# Exploring a nanobody interface with nitrogen regulatory protein P-II

The target is nitrogen regulatory protein P-II from the Terrabacteria group: MKKMTKIEIITRPEKLEALKEALNKIGVTGMTVTQVLGYGLQKGHREVYRGSEYTVNLVPKVKVEIVVCEVPVEKVIDTAKTVCRTGNVGDGKIFVYGIDNAVRIRTGEEGDSAIIDPADFHVLNS

The starting binder is a nanobody (VHH): QVQLQESGGGLVQAGGSLRLSCAASGNISSIDEMGWYRQAPGKEREFVAAILSTGVANYADSVKGRFTISRDNAKNTVYLQMNSLKPEDTAVYYCASNFTKYWGQGTQVTVSS

Predicted structure:
Amino acid sequence: MKKMTKIEIITRPEKLEALKEALNKIGVTGMTVTQVLGYGLQKGHREVYRGSEYTVNLVPKVKVEIVVCEVPVEKVIDTAKTVCRTGNVGDGKIFVYGIDNAVRIRTGEEGDSAIIDPADFHVLNS
Amino acid sequence: QVQLQESGGGLVQAGGSLRLSCAASGNISSIDEMGWYRQAPGKEREFVAAILSTGVANYADSVKGRFTISRDNAKNTVYLQMNSLKPEDTAVYYCASNFTKYWGQGTQVTVSS
Repeated sequence: MKKMTKIEIITRPEKLEALKEALNKIGVTGMTVTQVLGYGLQKGHREVYRGSEYTVNLVPKVKVEIVVCEVPVEKVIDTAKTVCRTGNVGDGKIFVYGIDNAVRIRTGEEGDSAIIDPADFHVLNS
Repeated sequence: QVQLQESGGGLVQAGGSLRLSCAASGNISSIDEMGWYRQAPGKEREFVAAILSTGVANYADSVKGRFTISRDNAKNTVYLQMNSLKPEDTAVYYCASNFTKYWGQGTQVTVSS
């Protein structure tokens, strides 16, 4: 059974479509997207921290969750880093988790079988 | 263990174009991400553009629509086509790979008004 890894990408909402396309190119076909609010520092407002002014606000973000076993984790991370970067505060973070098990509800398949798509499955989803 | 060599910098008039090249050598099998950064005098080095071997690219907002990054995977070379250049584009341009793990020596781009 291949090791399963969950990758959670929290980033700017406007990056979502480019991220989806880029991840699809490397073989990621399943993802869950949630709209979230991120708490963080922003420049140019009245909170002074170590000589710089910052605003602390909740800012709209998206959370993209992916589980992989065949697509290399580092390739997912590198893709997300490349696509989501602007160079500015608020580009987001990527969290990586080990997964003990996965279960496909429709079939009862467990482990990596539950997350691997059949070879021609893309015809139905493209 | 990756070496990067930039070329193509120079002096150009505002509104002009330049094309930068960066050839990678050494342990090239470890390279997927390649990109360009720039540093103007008295400023911090800033992101310009990056590209993956799949062709997926991203750009800093300040250069979108004017600069194009591309790559030749067979030659392990990345290119930055810079059009509609402005004096504020004046900087030393650095090639980087593996998310800034490896850096080239830099090439000067000067845009005169």

The site comprises target helix residues K15, A22, K25, I26, K75, D78, T79 and K81 to C84, together with loop residues R85, T86 and G87. Numbering runs sequentially along each chain and follows no antibody scheme. All structures and binding effects described here are computed, not measured.

At the start, the binder's CDR2 covers the helices: L52 rests against target T79 and T82, and V56 against A22. Binder N58 lies against target V83 and hydrogen-bonds to K15 and the backbone of T82, V83 and R85. Framework residues Y37 and F47 engage target R85, while CDR3's F99 meets target D78 and K81. Binder D32 and K64 sit near like charges, target D78 and K15 respectively.

Each variant carries one or more binder replacements and is compared with the working design, the best found up to that point.

## 1. L52R

L52R ranks lower than the starting design, which stays in place. Leucine lays a compact hydrocarbon side chain against target T79 and T82, whereas the arginine variant cannot be placed reliably on the target. A long, charged side chain probably suits these threonines less well.

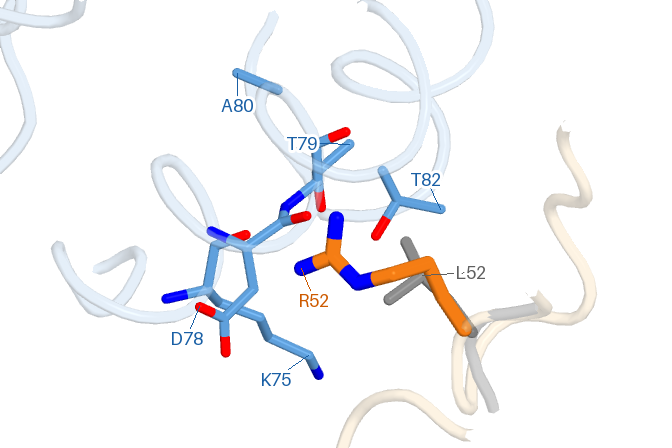
L52R near target D78, T79 and T82, overlaid on the earlier design's pose, with the old side chain gray, the new one orange and target residues blue. Each close-up shows one of several predicted models, with close polar atoms joined by dashes; only those that persist from model to model count as bonds in the text.

## 2. E33Y

E33Y is predicted to impair binding and is set aside. The CDR1 glutamate only grazes target T82 and R85, yet tyrosine leaves the binding arrangement uncertain. Losing a negative charge near R85 may matter, as may the bulk of the ring.

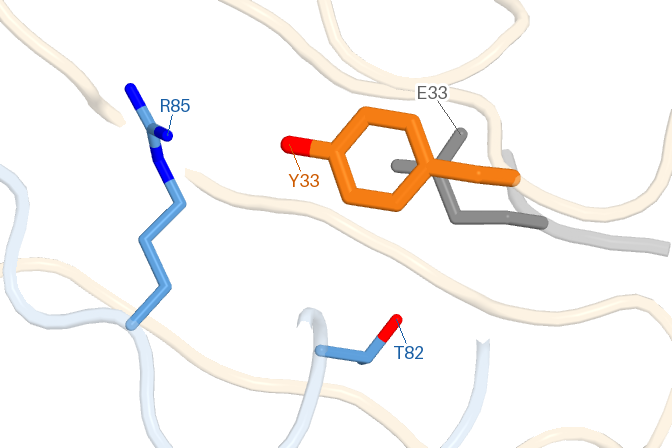
E33Y with target T82 and R85.

## 3. N98D

With N98D, predicted affinity is higher, and this variant becomes the working design. Neither asparagine nor aspartate holds a lasting target contact from this CDR3 position, so contacts do not explain the gain. The added negative charge might complement a site rich in basic residues.

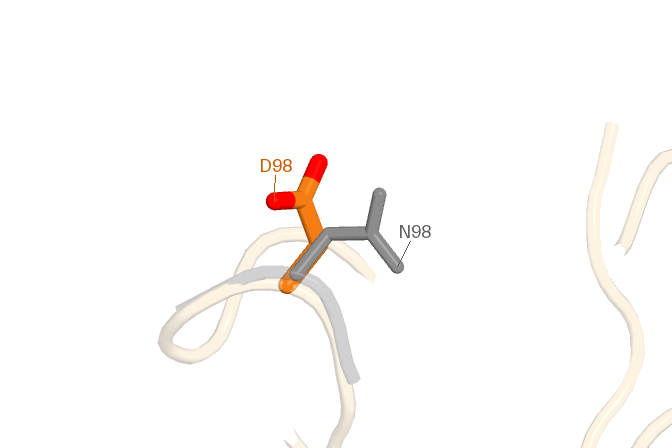
N98D, with no target residue close enough to be drawn.

## 4. D32G

Predicted binding is much weaker with D32G, so aspartate stays. In the working design, this CDR1 residue forms a salt bridge with target K75, despite lying near the like-charged D78. The glycine variant has no dependable pose. Removing the side chain eliminates both interactions and may loosen the loop, apparently costing more than any relief from repulsion.

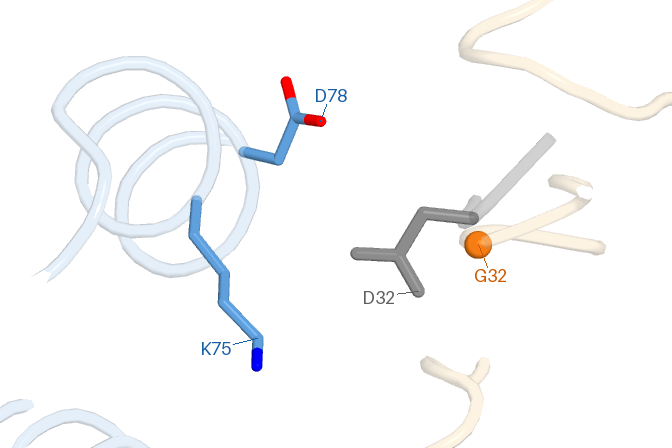
D32G with target K75 and D78.

## 5. V56I

V56I ranks about level with the working design and is not adopted here. Valine sits against target A22; isoleucine keeps that contact and extends to K25. Both are hydrophobic and branch at the beta carbon, next to the backbone, which may make them nearly interchangeable.

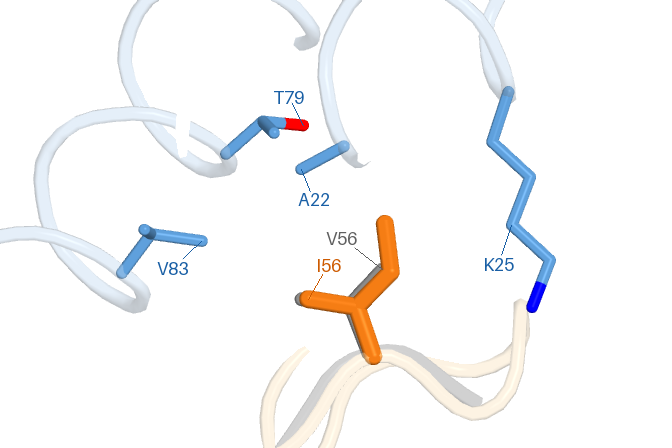
V56I with target A22, K25, T79 and V83.

## 6. A50L

A50L ranks far lower and is dropped. The CDR2 alanine just brushes target T82, and with leucine the complex is no longer modelled with confidence. A light contact need not mean spare room: the larger side chain probably crowds the interface.

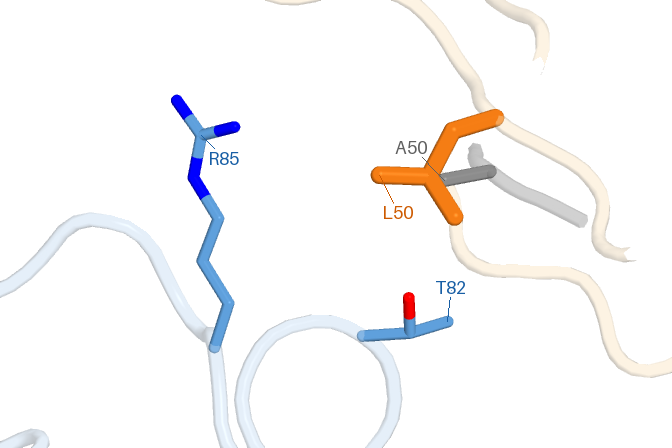
A50L with target T82 and R85.

## 7. V56R

Predicted affinity falls sharply with V56R, so valine remains. Its nonpolar contact with target A22 gives way to an unresolved pose. Arginine brings length and positive charge beside a small hydrophobic residue and near target K25, a likely mismatch on both counts.

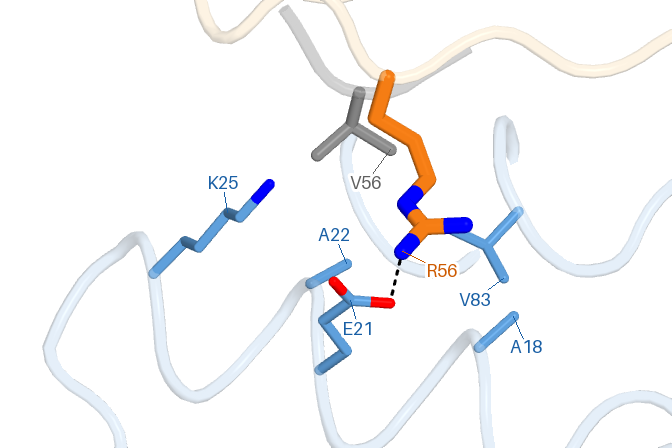
V56R with target E21, A22, K25 and V83.

## 8. L52H

L52H is predicted to impair binding severely and is not kept. No trustworthy arrangement emerges once histidine replaces the leucine against target T79 and T82. A flat, polar ring probably cannot reproduce leucine's fit against the threonine methyl groups.

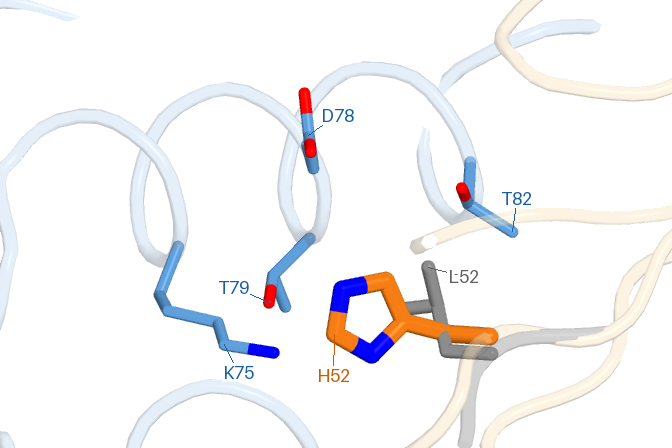
L52H overlaid on the earlier design's pose, with target K75, D78, T79 and T82.

## 9. F99Y

F99Y ranks much lower, leaving the working design unchanged. Phenylalanine lies against target D78 and K81, whose side chains offer carbon surface as well as charged tips. Tyrosine adds only a hydroxyl, yet the pose becomes uncertain. That group may lack either room or a hydrogen-bond partner.

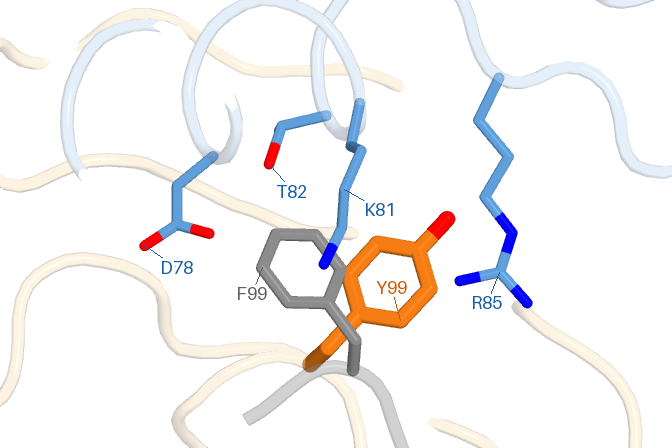
F99Y with target D78, K81, T82 and R85.

## 10. L52W

With L52W, predicted binding is far weaker, and leucine is retained. The model finds no convincing placement for the tryptophan variant. Hydrophobic character alone seems insufficient at target T79 and T82, where the broad indole ring is probably too large.

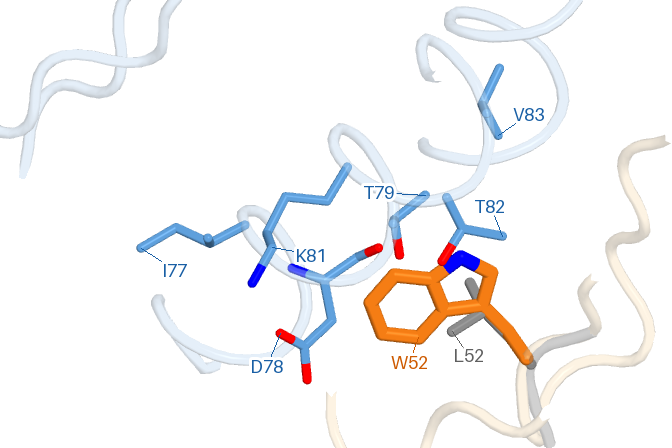
L52W overlaid on the earlier design's pose, with target D78, T79, K81 and T82.

## 11. A50P+L52Y+V56M

A50P+L52Y+V56M ranks far lower, and all three replacements are discarded. The original residues meet target T82 lightly, T79 and T82, and A22, respectively; the variant has no reliable pose. Proline could distort the backbone, tyrosine could crowd the threonines, or flexible methionine could fit poorly. Their effects cannot be separated.

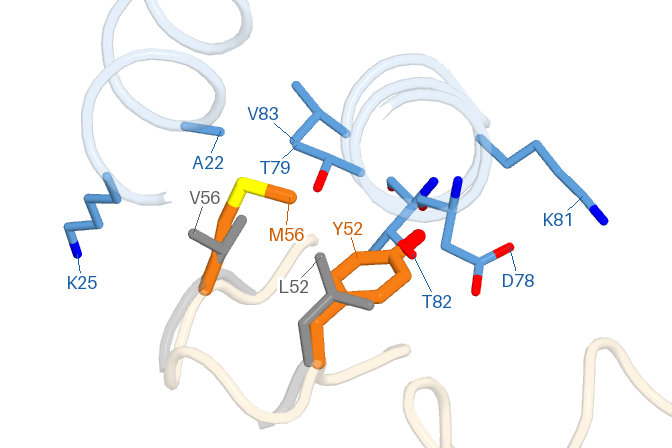
L52Y and V56M overlaid on the earlier design's pose, with target A22, K25, T79 and T82.

## 12. G55Y+V56I+A57S

G55Y+V56I+A57S is predicted to improve binding, and all three enter the working design. Tyrosine lightly touches target K25, where glycine had no stable contact. Isoleucine again adds K25 to the A22 contact, while position 57 makes no persistent contact before or after. Since V56I alone made little difference, the gain probably involves the other replacements or the combination, but no single one can be credited.

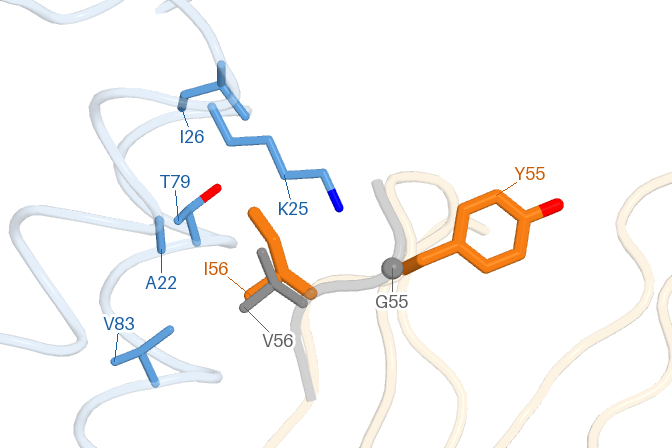
V56I and G55Y with target A22, K25 and I26.

## 13. E33Q+T54R+I56R

Predicted affinity is much lower for E33Q+T54R+I56R, which is not carried forward. Beforehand, E33 skims target T82 and R85, T54 has a backbone hydrogen bond with target K25, and I56 contacts A22 and K25. Afterwards the pose is in doubt. Removing an acid and adding two arginines probably suits this basic site poorly. Arginine at 56 was unfavorable alone, so the other replacements cannot be judged individually.

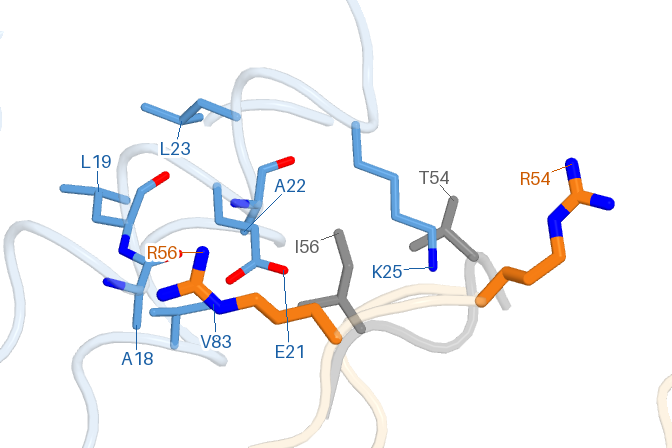
I56R and T54R overlaid on the earlier design's pose, with target E21, A22 and K25.

## 14. T54N

T54N ranks higher and becomes the working design. In place of threonine's backbone hydrogen bond with target K25, asparagine shows glancing contacts with K25, I26 and K75. These do not clearly explain the gain, though a neutral amide is a plausible neighbor for lysines.

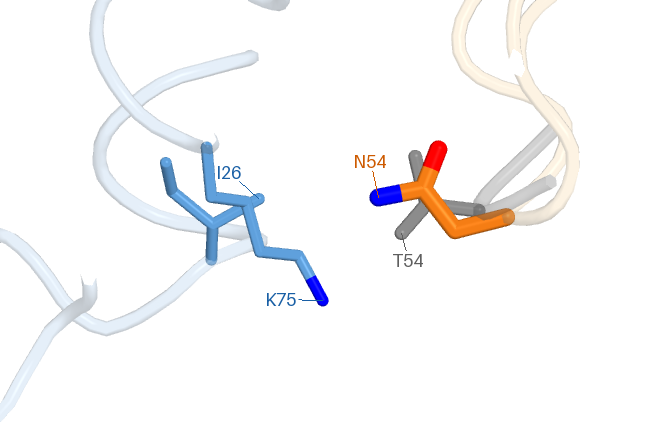
T54N with target I26 and K75.

## 15. I28T

I28T leaves predicted binding essentially unchanged, and isoleucine stays. Neither residue keeps up a target contact from this CDR1 position, which is consistent with a change in polarity having little effect.

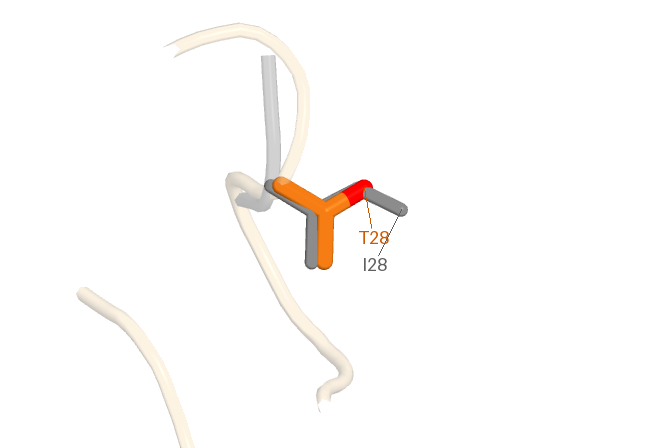
I28T, with no target residue within drawing range.

## 16. T100Q

Predicted binding is stronger with T100Q, which joins the working design. The CDR3 threonine makes a faint contact with target R85, while glutamine makes no consistent contact at all. No new interaction accounts for the result; an indirect effect on the loop is possible.

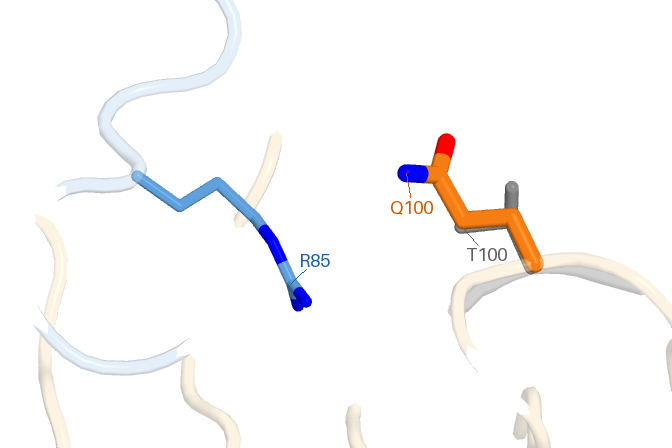
T100Q with target R85.

## 17. L52T

L52T ranks far lower, so leucine is kept. Both residues contact target T82, but the surrounding interface shifts. Binder N54 gains contact with target I26, while binder F47 loses T86 and binder N58 loses its hydrogen bond to K15. Given the arginine, histidine and tryptophan results, leucine's particular size and nonpolar shape appear to seat the whole binder.

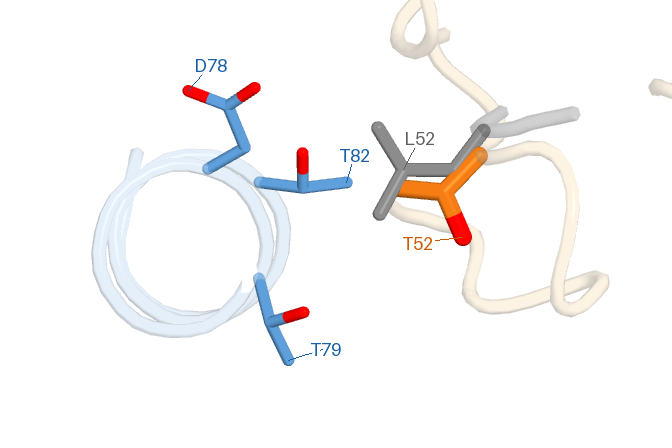
L52T with target D78, T79 and T82.

## 18. I56L

I56L is predicted to impair binding greatly and is left out. Leucine retains target A22 but trades K25 for T79 and V83. The binder also loses N54's backbone hydrogen bond with K25, present in the working design's model, and N58's bond to K15. Moving the branch one carbon outward seems to shift CDR2, which would explain why valine is tolerated while isoleucine's own isomer is not.

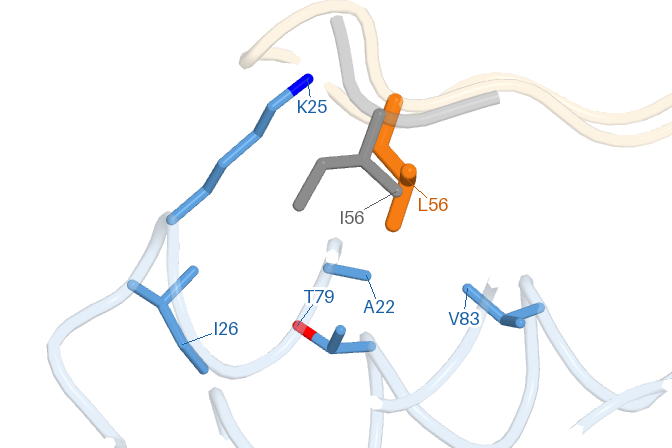
I56L with target A22, K25, T79 and V83.

## 19. F99D

With F99D, predicted affinity is far lower, and phenylalanine remains. The ring's contacts with target D78 and K81 give way to a poorly defined complex. Aspartate could in principle pair with K81, but it removes the nonpolar surface and brings a like charge toward D78. Together with F99Y, this suggests a preference for a plain hydrophobic ring.

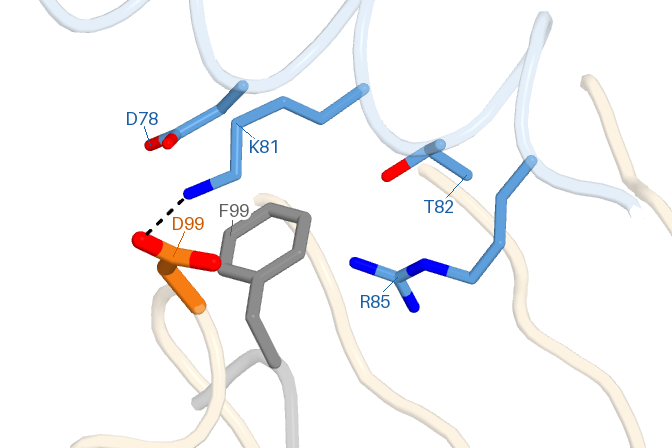
F99D with target D78, K81, T82 and R85.

## The final design

The best design overall comes from variant 16 and carries T54N+G55Y+V56I+A57S+N98D+T100Q: QVQLQESGGGLVQAGGSLRLSCAASGNISSIDEMGWYRQAPGKEREFVAAILSNYISNYADSVKGRFTISRDNAKNTVYLQMNSLKPEDTAVYYCASDFQKYWGQGTQVTVSS

It ranks far higher than the start, and its interface is predicted with confidence. The main starting contacts largely persist, although L52 now rests chiefly on target T82. Binder E33 forms a salt bridge with target R85, F47 also reaches T86, and both I56 and the N54 backbone engage K25.

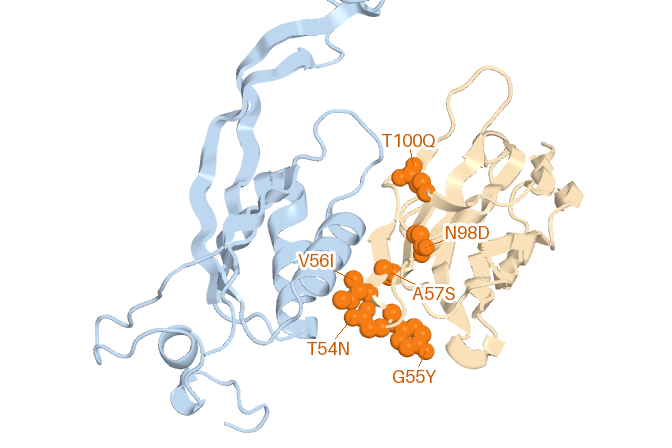
The whole final complex, with the target pale blue, the binder pale orange and side chains that differ from the start shown as orange spheres.

## What this target wants from a binder

The predictions favor closely fitted hydrophobic side chains against the helices: leucine at binder position 52 for target T82, beta-branched isoleucine or valine at 56 for A22, and phenylalanine at 99 for D78 and K81. Small alanine is preferred to leucine at 50.

Around these, the models favor keeping the polar network. Binder N58 links target K15 with the backbone around T82 to R85, while E33, Y37 and F47 surround R85. Positions 37, 47 and 58 were never varied, so their importance is inferred from contacts. D32 is preferred to glycine, even though it stays near target D78 and its K75 salt bridge does not appear in the final model.

Predicted gains come from the margins, through N54, D98, Q100 and the Y55, I56 and S57 combination, often without a clear contact to explain them. The predictions argue against arginine at 52 or 56, rings or threonine at 52, leucine at 56, tyrosine at 33, and a hydroxyl or negative charge at 99.